# Changing an antibody against a DUF2442 domain-containing protein

The target, a DUF2442 domain-containing protein from Gammaproteobacteria (residues unprefixed): MVITVKAAKYLENYRLSLVFDSGESGHVDLQDLVFKYDAASPLRDINYFKTFRLDEWATVIWDCGFDVSPETLYERATGKRVNWLQ

The starting antibody Fv (heavy chain H:, light chain L:, each numbered sequentially): VH: EVQLVESGGGLVQPGGSLRLSCAASGFTISDGIMNWVRQAPGKGLEWVSYIITIINYIYYADSVKGRFTISRDNAKNSLYLQMNSLRAEDTAVYYCARQPTRDDGSYSPRAFAYWGQGTLVTVSS VL: DIVMTQSPLSLPVTPGEPASISCRSSQSRYPYSNRIKLDWYLQKPGQSPQLLIYLVSNRSSGVPDRFSGSGSGTDFTLKISRVEAEDVGVYYCMQSDGGPTFGQGTRLEIK

Folding the sequences together gives this model.
Amino acid sequence: MVITVKAAKYLENYRLSLVFDSGESGHVDLQDLVFKYDAASPLRDINYFKTFRLDEWATVIWDCGFDVSPETLYERATGKRVNWLQ
Amino acid sequence: EVQLVESGGGLVQPGGSLRLSCAASGFTISDGIMNWVRQAPGKGLEWVSYIITIINYIYYADSVKGRFTISRDNAKNSLYLQMNSLRAEDTAVYYCARQPTRDDGSYSPRAFAYWGQGTLVTVSS
Amino acid sequence: DIVMTQSPLSLPVTPGEPASISCRSSQSRYPYSNRIKLDWYLQKPGQSPQLLIYLVSNRSSGVPDRFSGSGSGTDFTLKISRVEAEDVGVYYCMQSDGGPTFGQGTRLEIK
């Protein structure tokens, strides 16, 4: 099963509200990623963090090149694991 | 139609200062990510600094942090590099380079698709 | 910092023959990404660098299809199926997960 992000909305701080193509929804906190990785350093400016977009792969991405996979977002937002085996 | 033209290179003594300019045409620098990349004579490419112009976010290589300052002037559509406390190892050709964003049809937000011709900085006694 | 290591550093090639350039990163990529930000550049003699390949395998506009990129994890490869005289120059890989870093370059020459 391939999970994709259908909608993403800014909440507060480094948190997003997400809706997945499964119909499931949840909130994700990305602060740990934003402050751990140099690739995410521009996102430490909250005004830049708010500029996220969904790309053609249904991935949350920023123009600086940092992205977070739909699988990571799903697992963080729902507490469930993505099962790749069918 | 995108052009980047560097200027301001020259000979300078160690400990001295120099200001490089990069004049841009064919795009507006306020909408992009602008970079400085250098190449010592006979050596490889070394990234120096970038600015995300819309939020004025600036990032430096460790080798230049505290000595170099990247800036821009949107009205002149120009990028600058102020280089202070210059050392012999700063001798290089300095290029400015543009990372296209997805707004202008580029798919790679970090690829350096456009480069200037470079300007030579020589730090020598 | 992520160190990019290219091999070989010097690559003499007979025209018409294939060439292959390796690039290895010192670290695995950021594990939460769908994208591998690994690019290839060519610097022809006396010229500025030019983009060849972005995101591992995508050819930049105007780049002939004899150039191809591949790889995953920490190991990446640029291939030229049939080297031409105009391909002479220095090839660089670059990663951009964080501050960009270049490989040390591979000089391709006609022998």

All structures and binding effects here are computed, not measured, and may be mistaken.

## 1. H:Tyr57 and L:Asn34

The first candidate has arginine in place of H:Tyr57, a CDR-H2 residue resting on Ser41 and Pro42, and threonine in place of L:Asn34, a CDR-L1 residue that hydrogen-bonds to Thr59 and, through its backbone, Asp67.

It comes out far behind the starting design, our incumbent, in the prediction, with no reliable pose. Aromatic rings stack well on proline, so losing the tyrosine may matter, though either change could be responsible.

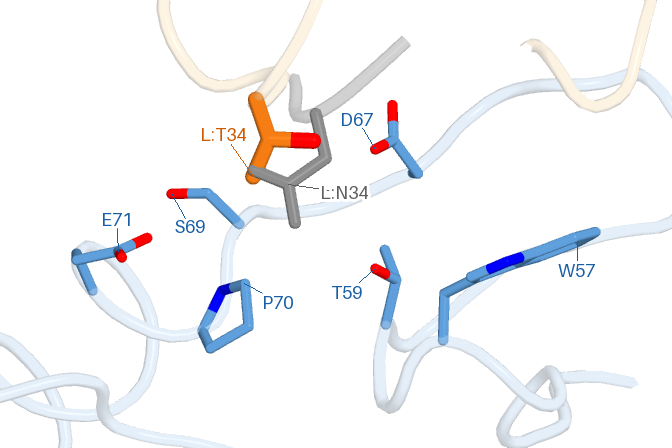
Threonine in place of L:Asn34 near Thr59, Asp67 and Ser69, with the old side chain gray, the new one orange and target residues blue. Throughout, dashed lines are the polar contacts of just the one model drawn; some don't hold up in repeat predictions, and the text doesn't count them.

## 2. H:Tyr107 and L:Gly98

Lysine goes in place of H:Tyr107, which lies against Glu56 from CDR-H3, and leucine in place of L:Gly98, which grazes Asp38 and Ala39 from CDR-L3.

The score is about level, and the incumbent stays. Lysine only brushes Glu56, forming no salt bridge, and leucine hardly reaches Ala39. Both positions seem peripheral.

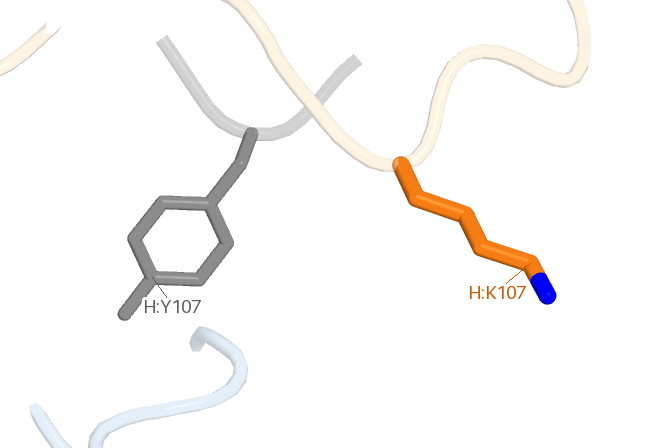
Lysine in place of H:Tyr107, with the old binder laid onto the new pose and no target residue close enough to draw.

## 3. L:Pro31 and L:Arg35

This candidate puts methionine in place of L:Pro31, which skims Tyr37, and glutamate in place of L:Arg35, which forms a salt bridge with Asp55 and leans on Trp57, Ile61 and Asp67.

It is inferior by the score, and its pose is uncertain. Glutamate would face two aspartates with their own charge, a likely cost, although losing proline may also loosen CDR-L1.

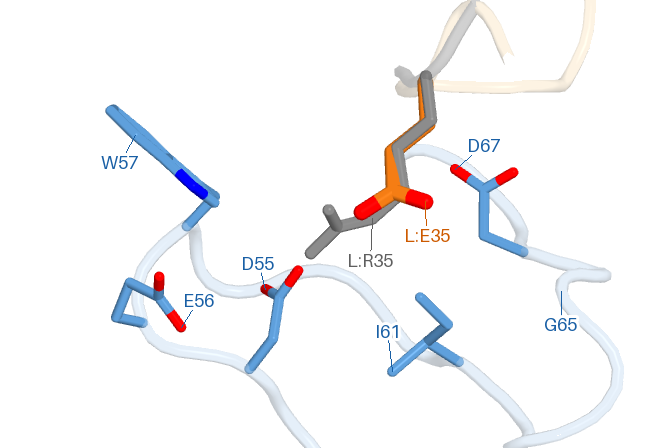
Glutamate in place of L:Arg35 near Asp55, Trp57, Ile61 and Asp67.

## 4. H:Tyr57, L:Tyr30 and L:Ser33

Proline in place of H:Tyr57, the cover for Pro42, comes with tryptophan in place of L:Tyr30 and aspartate in place of L:Ser33. L:Tyr30 touches Tyr37 and Phe66 and hydrogen-bonds to Asp67's backbone; L:Ser33 also bonds to Asp67.

The prediction puts this far behind, without a dependable pose. Repulsion between the new aspartate and Asp67 is plausible, but two established aromatic contacts are disturbed as well.

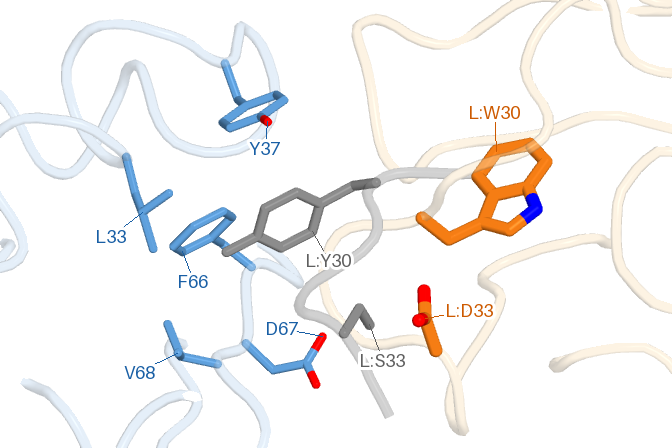
Tryptophan in place of L:Tyr30 and aspartate in place of L:Ser33 near Tyr37, Phe66 and Asp67, with the variant laid onto the earlier pose.

## 5. H:Ile55 and L:Tyr30

Here tyrosine stands in place of H:Ile55, which meets Asp45 and Tyr48 from CDR-H2, and isoleucine in place of L:Tyr30, the neighbor of Tyr37, Phe66 and Asp67.

The candidate comes out behind in the prediction. The new tyrosine keeps Tyr48 but trades Asp45 for Thr51, while isoleucine retains only Tyr37. A branched side chain probably covers less of this aromatic patch than a ring does.

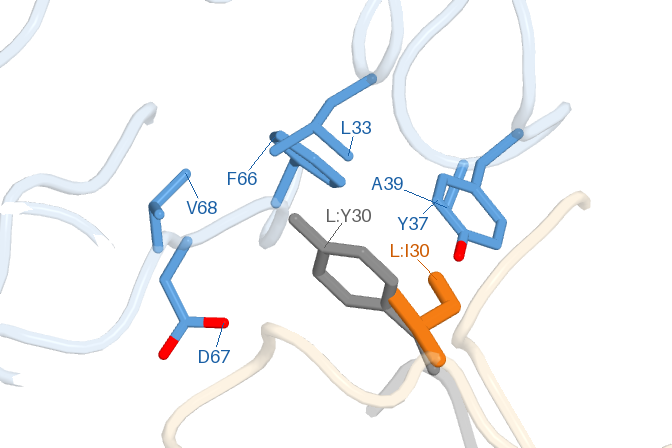
Isoleucine in place of L:Tyr30 near Tyr37, Phe66 and Asp67.

## 6. H:Tyr50, H:Thr101 and L:Tyr30

The changes are histidine in place of H:Tyr50, at the fringe of Pro42; isoleucine in place of H:Thr101, which touches Asp63; and tryptophan in place of L:Tyr30, beside Tyr37 and Phe66.

By the score this is inferior, and no trustworthy pose emerges. Tryptophan has now featured in two setbacks and may be too bulky here, but it is never tested alone.

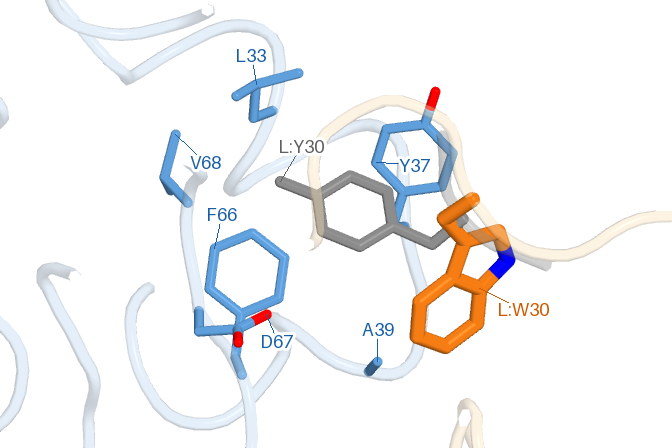
Tryptophan in place of L:Tyr30 near Leu33, Tyr37 and Phe66.

## 7. H:Tyr107, L:Asn34 and L:Arg35

Alanine in place of H:Tyr107, next to Glu56, joins aspartate in place of L:Asn34 and asparagine in place of L:Arg35, the partners of Thr59 and Asp55 respectively.

The incumbent stays ahead in the prediction, and the candidate's placement is unresolved. Both light-chain changes make the loop more negative, which probably suits the surface around Asp55 and Asp67 poorly.

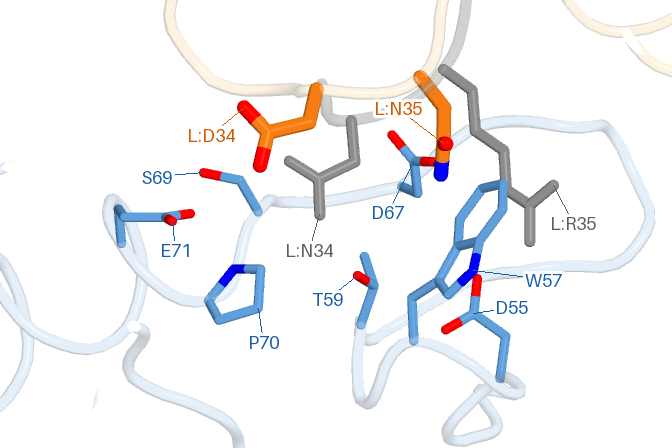
Asparagine in place of L:Arg35 and aspartate in place of L:Asn34 near Asp55, Thr59 and Asp67.

## 8. H:Ile52, H:Tyr57 and H:Pro109

This candidate carries tyrosine in place of H:Ile52, which contacts Pro42 and Tyr48; arginine in place of H:Tyr57, which also covers Pro42; and threonine in place of H:Pro109, which sits against Gly65.

It is far inferior by the score and lacks a convincing pose. Both residues over Pro42 change shape at once, plausibly spoiling a close nonpolar fit.

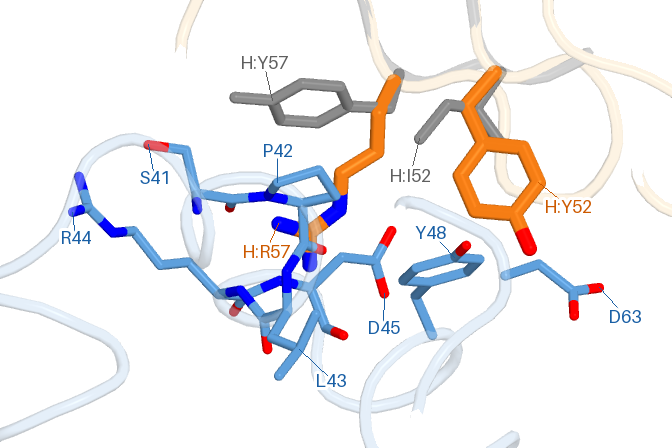
Arginine in place of H:Tyr57 and tyrosine in place of H:Ile52 near Ser41, Pro42 and Tyr48, with the variant laid onto the earlier pose.

## 9. H:Tyr107 and L:Tyr32

Leucine goes in place of H:Tyr107, by Glu56, and phenylalanine in place of L:Tyr32, which nestles among Leu33, Tyr37 and Thr72 and shares a backbone hydrogen bond with Ser69.

The pair comes out ahead in the prediction and becomes the incumbent. Phenylalanine keeps those contacts, adds Phe66 and bonds further to Ser69, while leucine makes no lasting contact. Elsewhere, H:Ile55 reaches Pro42 and H:Arg102 forms a salt bridge with Asp63, but L:Tyr30 loses Phe66 and Asp67. The largely nonpolar pocket may prefer a ring without a hydroxyl, though neither change is isolated.

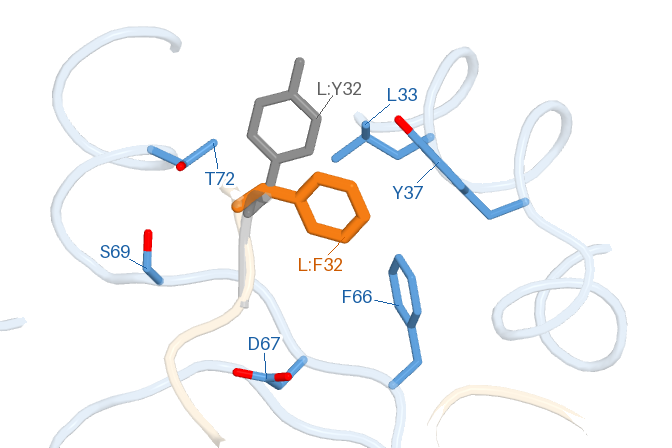
Phenylalanine in place of L:Tyr32 among Leu33, Tyr37, Phe66, Ser69 and Thr72.

## 10. H:Tyr50, H:Ile55 and H:Pro109

Next come tryptophan in place of H:Tyr50, barely within reach of Pro42; tyrosine in place of H:Ile55, now touching Pro42, Asp45 and Tyr48; and alanine in place of H:Pro109, against Asp63 and Gly65.

The result is far inferior by the score. Tryptophan reaches Cys64, tyrosine meets Tyr48, Thr51 and Asp63, and alanine loses steady contact. Positions H:52 and H:55 both leave Pro42, and H:Ile54 leaves Tyr48, suggesting that the larger rings displace CDR-H2.

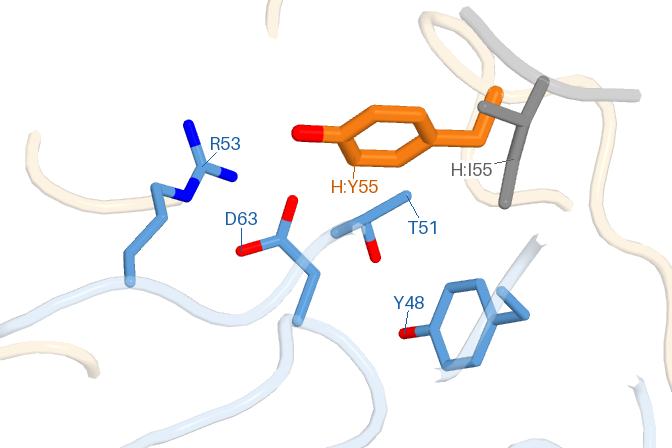
Tyrosine in place of H:Ile55 near Tyr48, Thr51 and Asp63, with the old binder laid onto the new pose.

## 11. H:Arg102, H:Leu107 and L:Asn34

Isoleucine in place of H:Arg102, which pairs with Asp63 but lies near the like-charged Arg53, accompanies aspartate in place of the noncontacting H:Leu107. Valine goes in place of L:Asn34, which bonds to Thr59 and touches Ser69 and Pro70.

In the prediction, this comes out behind. Isoleucine settles against Arg53, Ile61 and Asp63, valine against Trp57, Thr59 and Ser69, and aspartate finds no steady partner. The new packing perhaps fails to repay the lost salt bridge and Thr59 hydrogen bond.

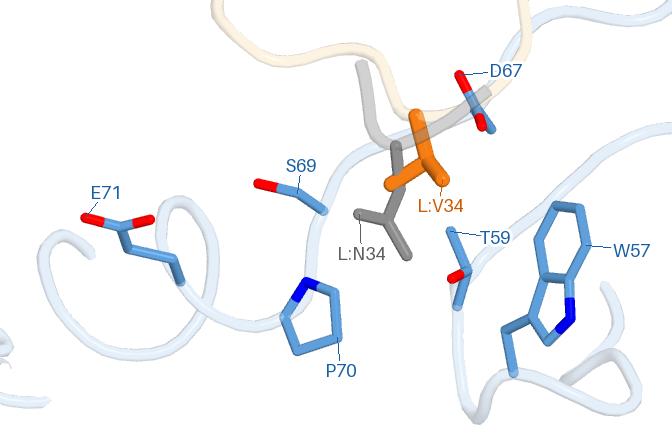
Valine in place of L:Asn34 near Trp57, Thr59 and Ser69.

## 12. H:Ile52 and H:Ser108

The candidate has valine in place of H:Ile52, which spans Pro42 and Tyr48, and isoleucine in place of H:Ser108, which has no regular target contact.

It comes out far behind in the prediction, with its pose in doubt. Valine is just one carbon smaller, but may leave a gap in a snug site. The change at H:108 could also contribute.

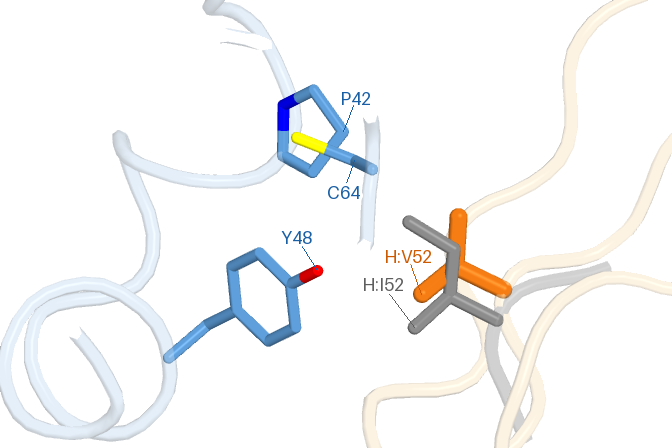
Valine in place of H:Ile52 near Pro42, Tyr48 and Cys64.

## 13. H:Tyr57 and L:Tyr30

Asparagine stands in place of H:Tyr57, over Ser41 and Pro42, and arginine in place of L:Tyr30, which now rests only on Tyr37.

The score rates this far inferior, and no firm pose is found. Every candidate lacking H:Tyr57 has fallen far behind, which suggests its ring matters, although each carries other changes.

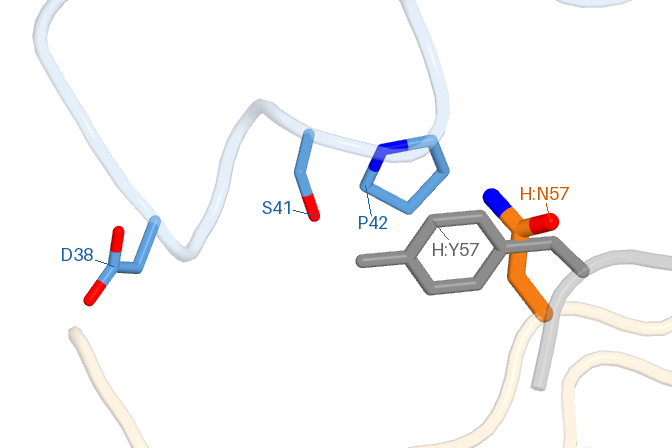
Asparagine in place of H:Tyr57 near Asp38, Ser41 and Pro42.

## 14. H:Pro109 and L:Tyr30

Threonine in place of H:Pro109, beside Asp63 and Gly65, is paired with phenylalanine in place of L:Tyr30, against Tyr37.

The prediction is essentially a tie, so the incumbent remains. Threonine loses steady contact, while phenylalanine keeps Tyr37 and adds Ala39. Unless the effects cancel, neither the proline nor the tyrosine's hydroxyl seems essential.

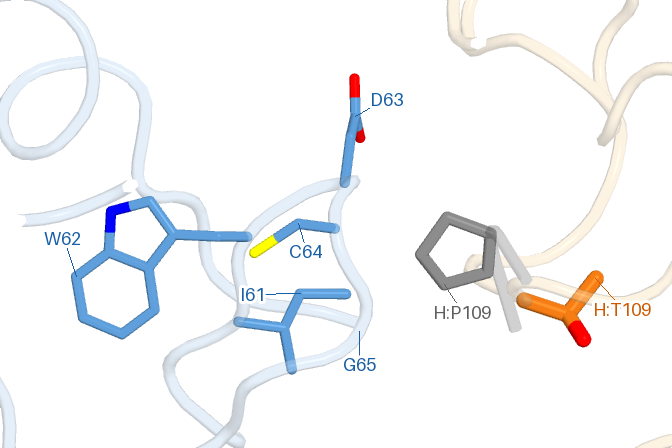
Threonine in place of H:Pro109 near Asp63, Cys64 and Gly65.

## 15. H:Ser108, L:Asp97 and L:Gly98

Isoleucine goes in place of the noncontacting H:Ser108. In CDR-L3, glutamate goes in place of L:Asp97 and asparagine in place of L:Gly98, both of which only graze Ala39.

This candidate is superior by the score and takes over as incumbent. Isoleucine touches Asp63 as H:Pro109 lets go of it, and the light-chain pair stays marginal. These contacts do little to explain the gain. With isoleucine tolerated here, the valine at H:52 looks the likelier problem in candidate 12.

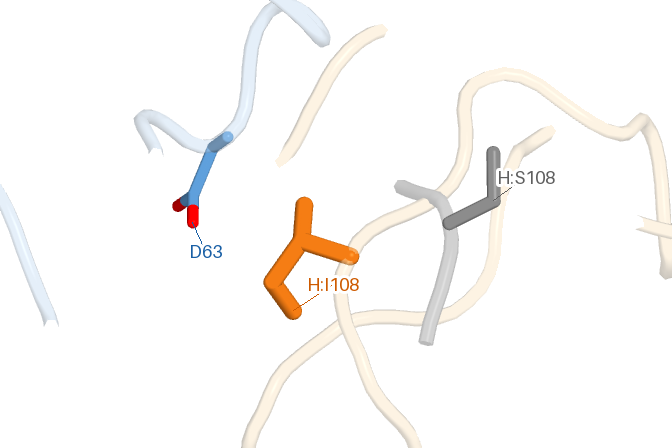
Isoleucine in place of H:Ser108 beside Asp63.

## 16. H:Tyr50 and L:Asn34

Phenylalanine in place of H:Tyr50, at the edge of Pro42, comes with glutamine in place of L:Asn34, which bonds to Thr59 and Asp67 and touches Ser69 and Pro70.

The candidate comes out ahead in the prediction, and both changes are kept. Phenylalanine has no steady target contact. Glutamine retains Thr59 and Ser69 packing and the backbone bond to Asp67, but loses Pro70 and the Thr59 hydrogen bond. That bond thus appears dispensable, and the contacts leave the gain unexplained.

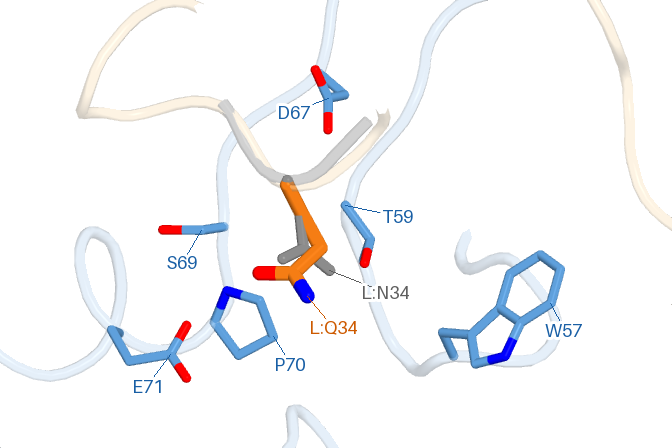
Glutamine in place of L:Asn34 near Thr59, Asp67 and Ser69.

## What the predictions favor

Candidate 16 is the best overall, far ahead of the start in the prediction and with a confidently modelled interface. It carries H:Phe50, H:Leu107, H:Ile108, L:Phe32, L:Gln34, L:Glu97 and L:Asn98.

Its sequence: VH: EVQLVESGGGLVQPGGSLRLSCAASGFTISDGIMNWVRQAPGKGLEWVSFIITIINYIYYADSVKGRFTISRDNAKNSLYLQMNSLRAEDTAVYYCARQPTRDDGSLIPRAFAYWGQGTLVTVSS VL: DIVMTQSPLSLPVTPGEPASISCRSSQSRYPFSQRIKLDWYLQKPGQSPQLLIYLVSNRSSGVPDRFSGSGSGTDFTLKISRVEAEDVGVYYCMQSENGPTFGQGTRLEIK

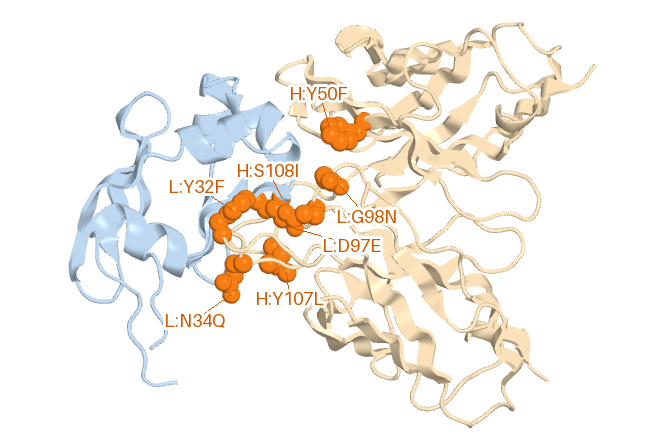
The final complex, with the target pale blue, the binder pale orange and side chains that differ from the start as orange spheres.

Since changes always come in groups, preferences at single positions are inferences. Over Pro42 and Tyr48, the predictions favor isoleucines at H:52, H:54 and H:55, alongside H:Tyr57, which covers Pro42 and hydrogen-bonds to Ser41. Nearby, H:Arg110 bonds to the backbone of Cys64.

In CDR-L1, they favor phenylalanine at L:32, amid Leu33, Tyr37, Phe66 and Thr72, and tyrosine or phenylalanine at L:30. The acidic surface suits positive charges and hydrogen-bond donors: L:Arg35 for Asp55, and L:Lys37 and L:Ser33 for Asp67. A neutral amide fares best at L:34.

The predictions argue against replacing H:Tyr57, resizing H:Ile52, putting bulkier rings at H:50, H:55 or L:30, and adding negative charge at L:33 through L:35. L:Glu97 is tolerated despite lying near Asp67, so that caution applies chiefly to CDR-L1.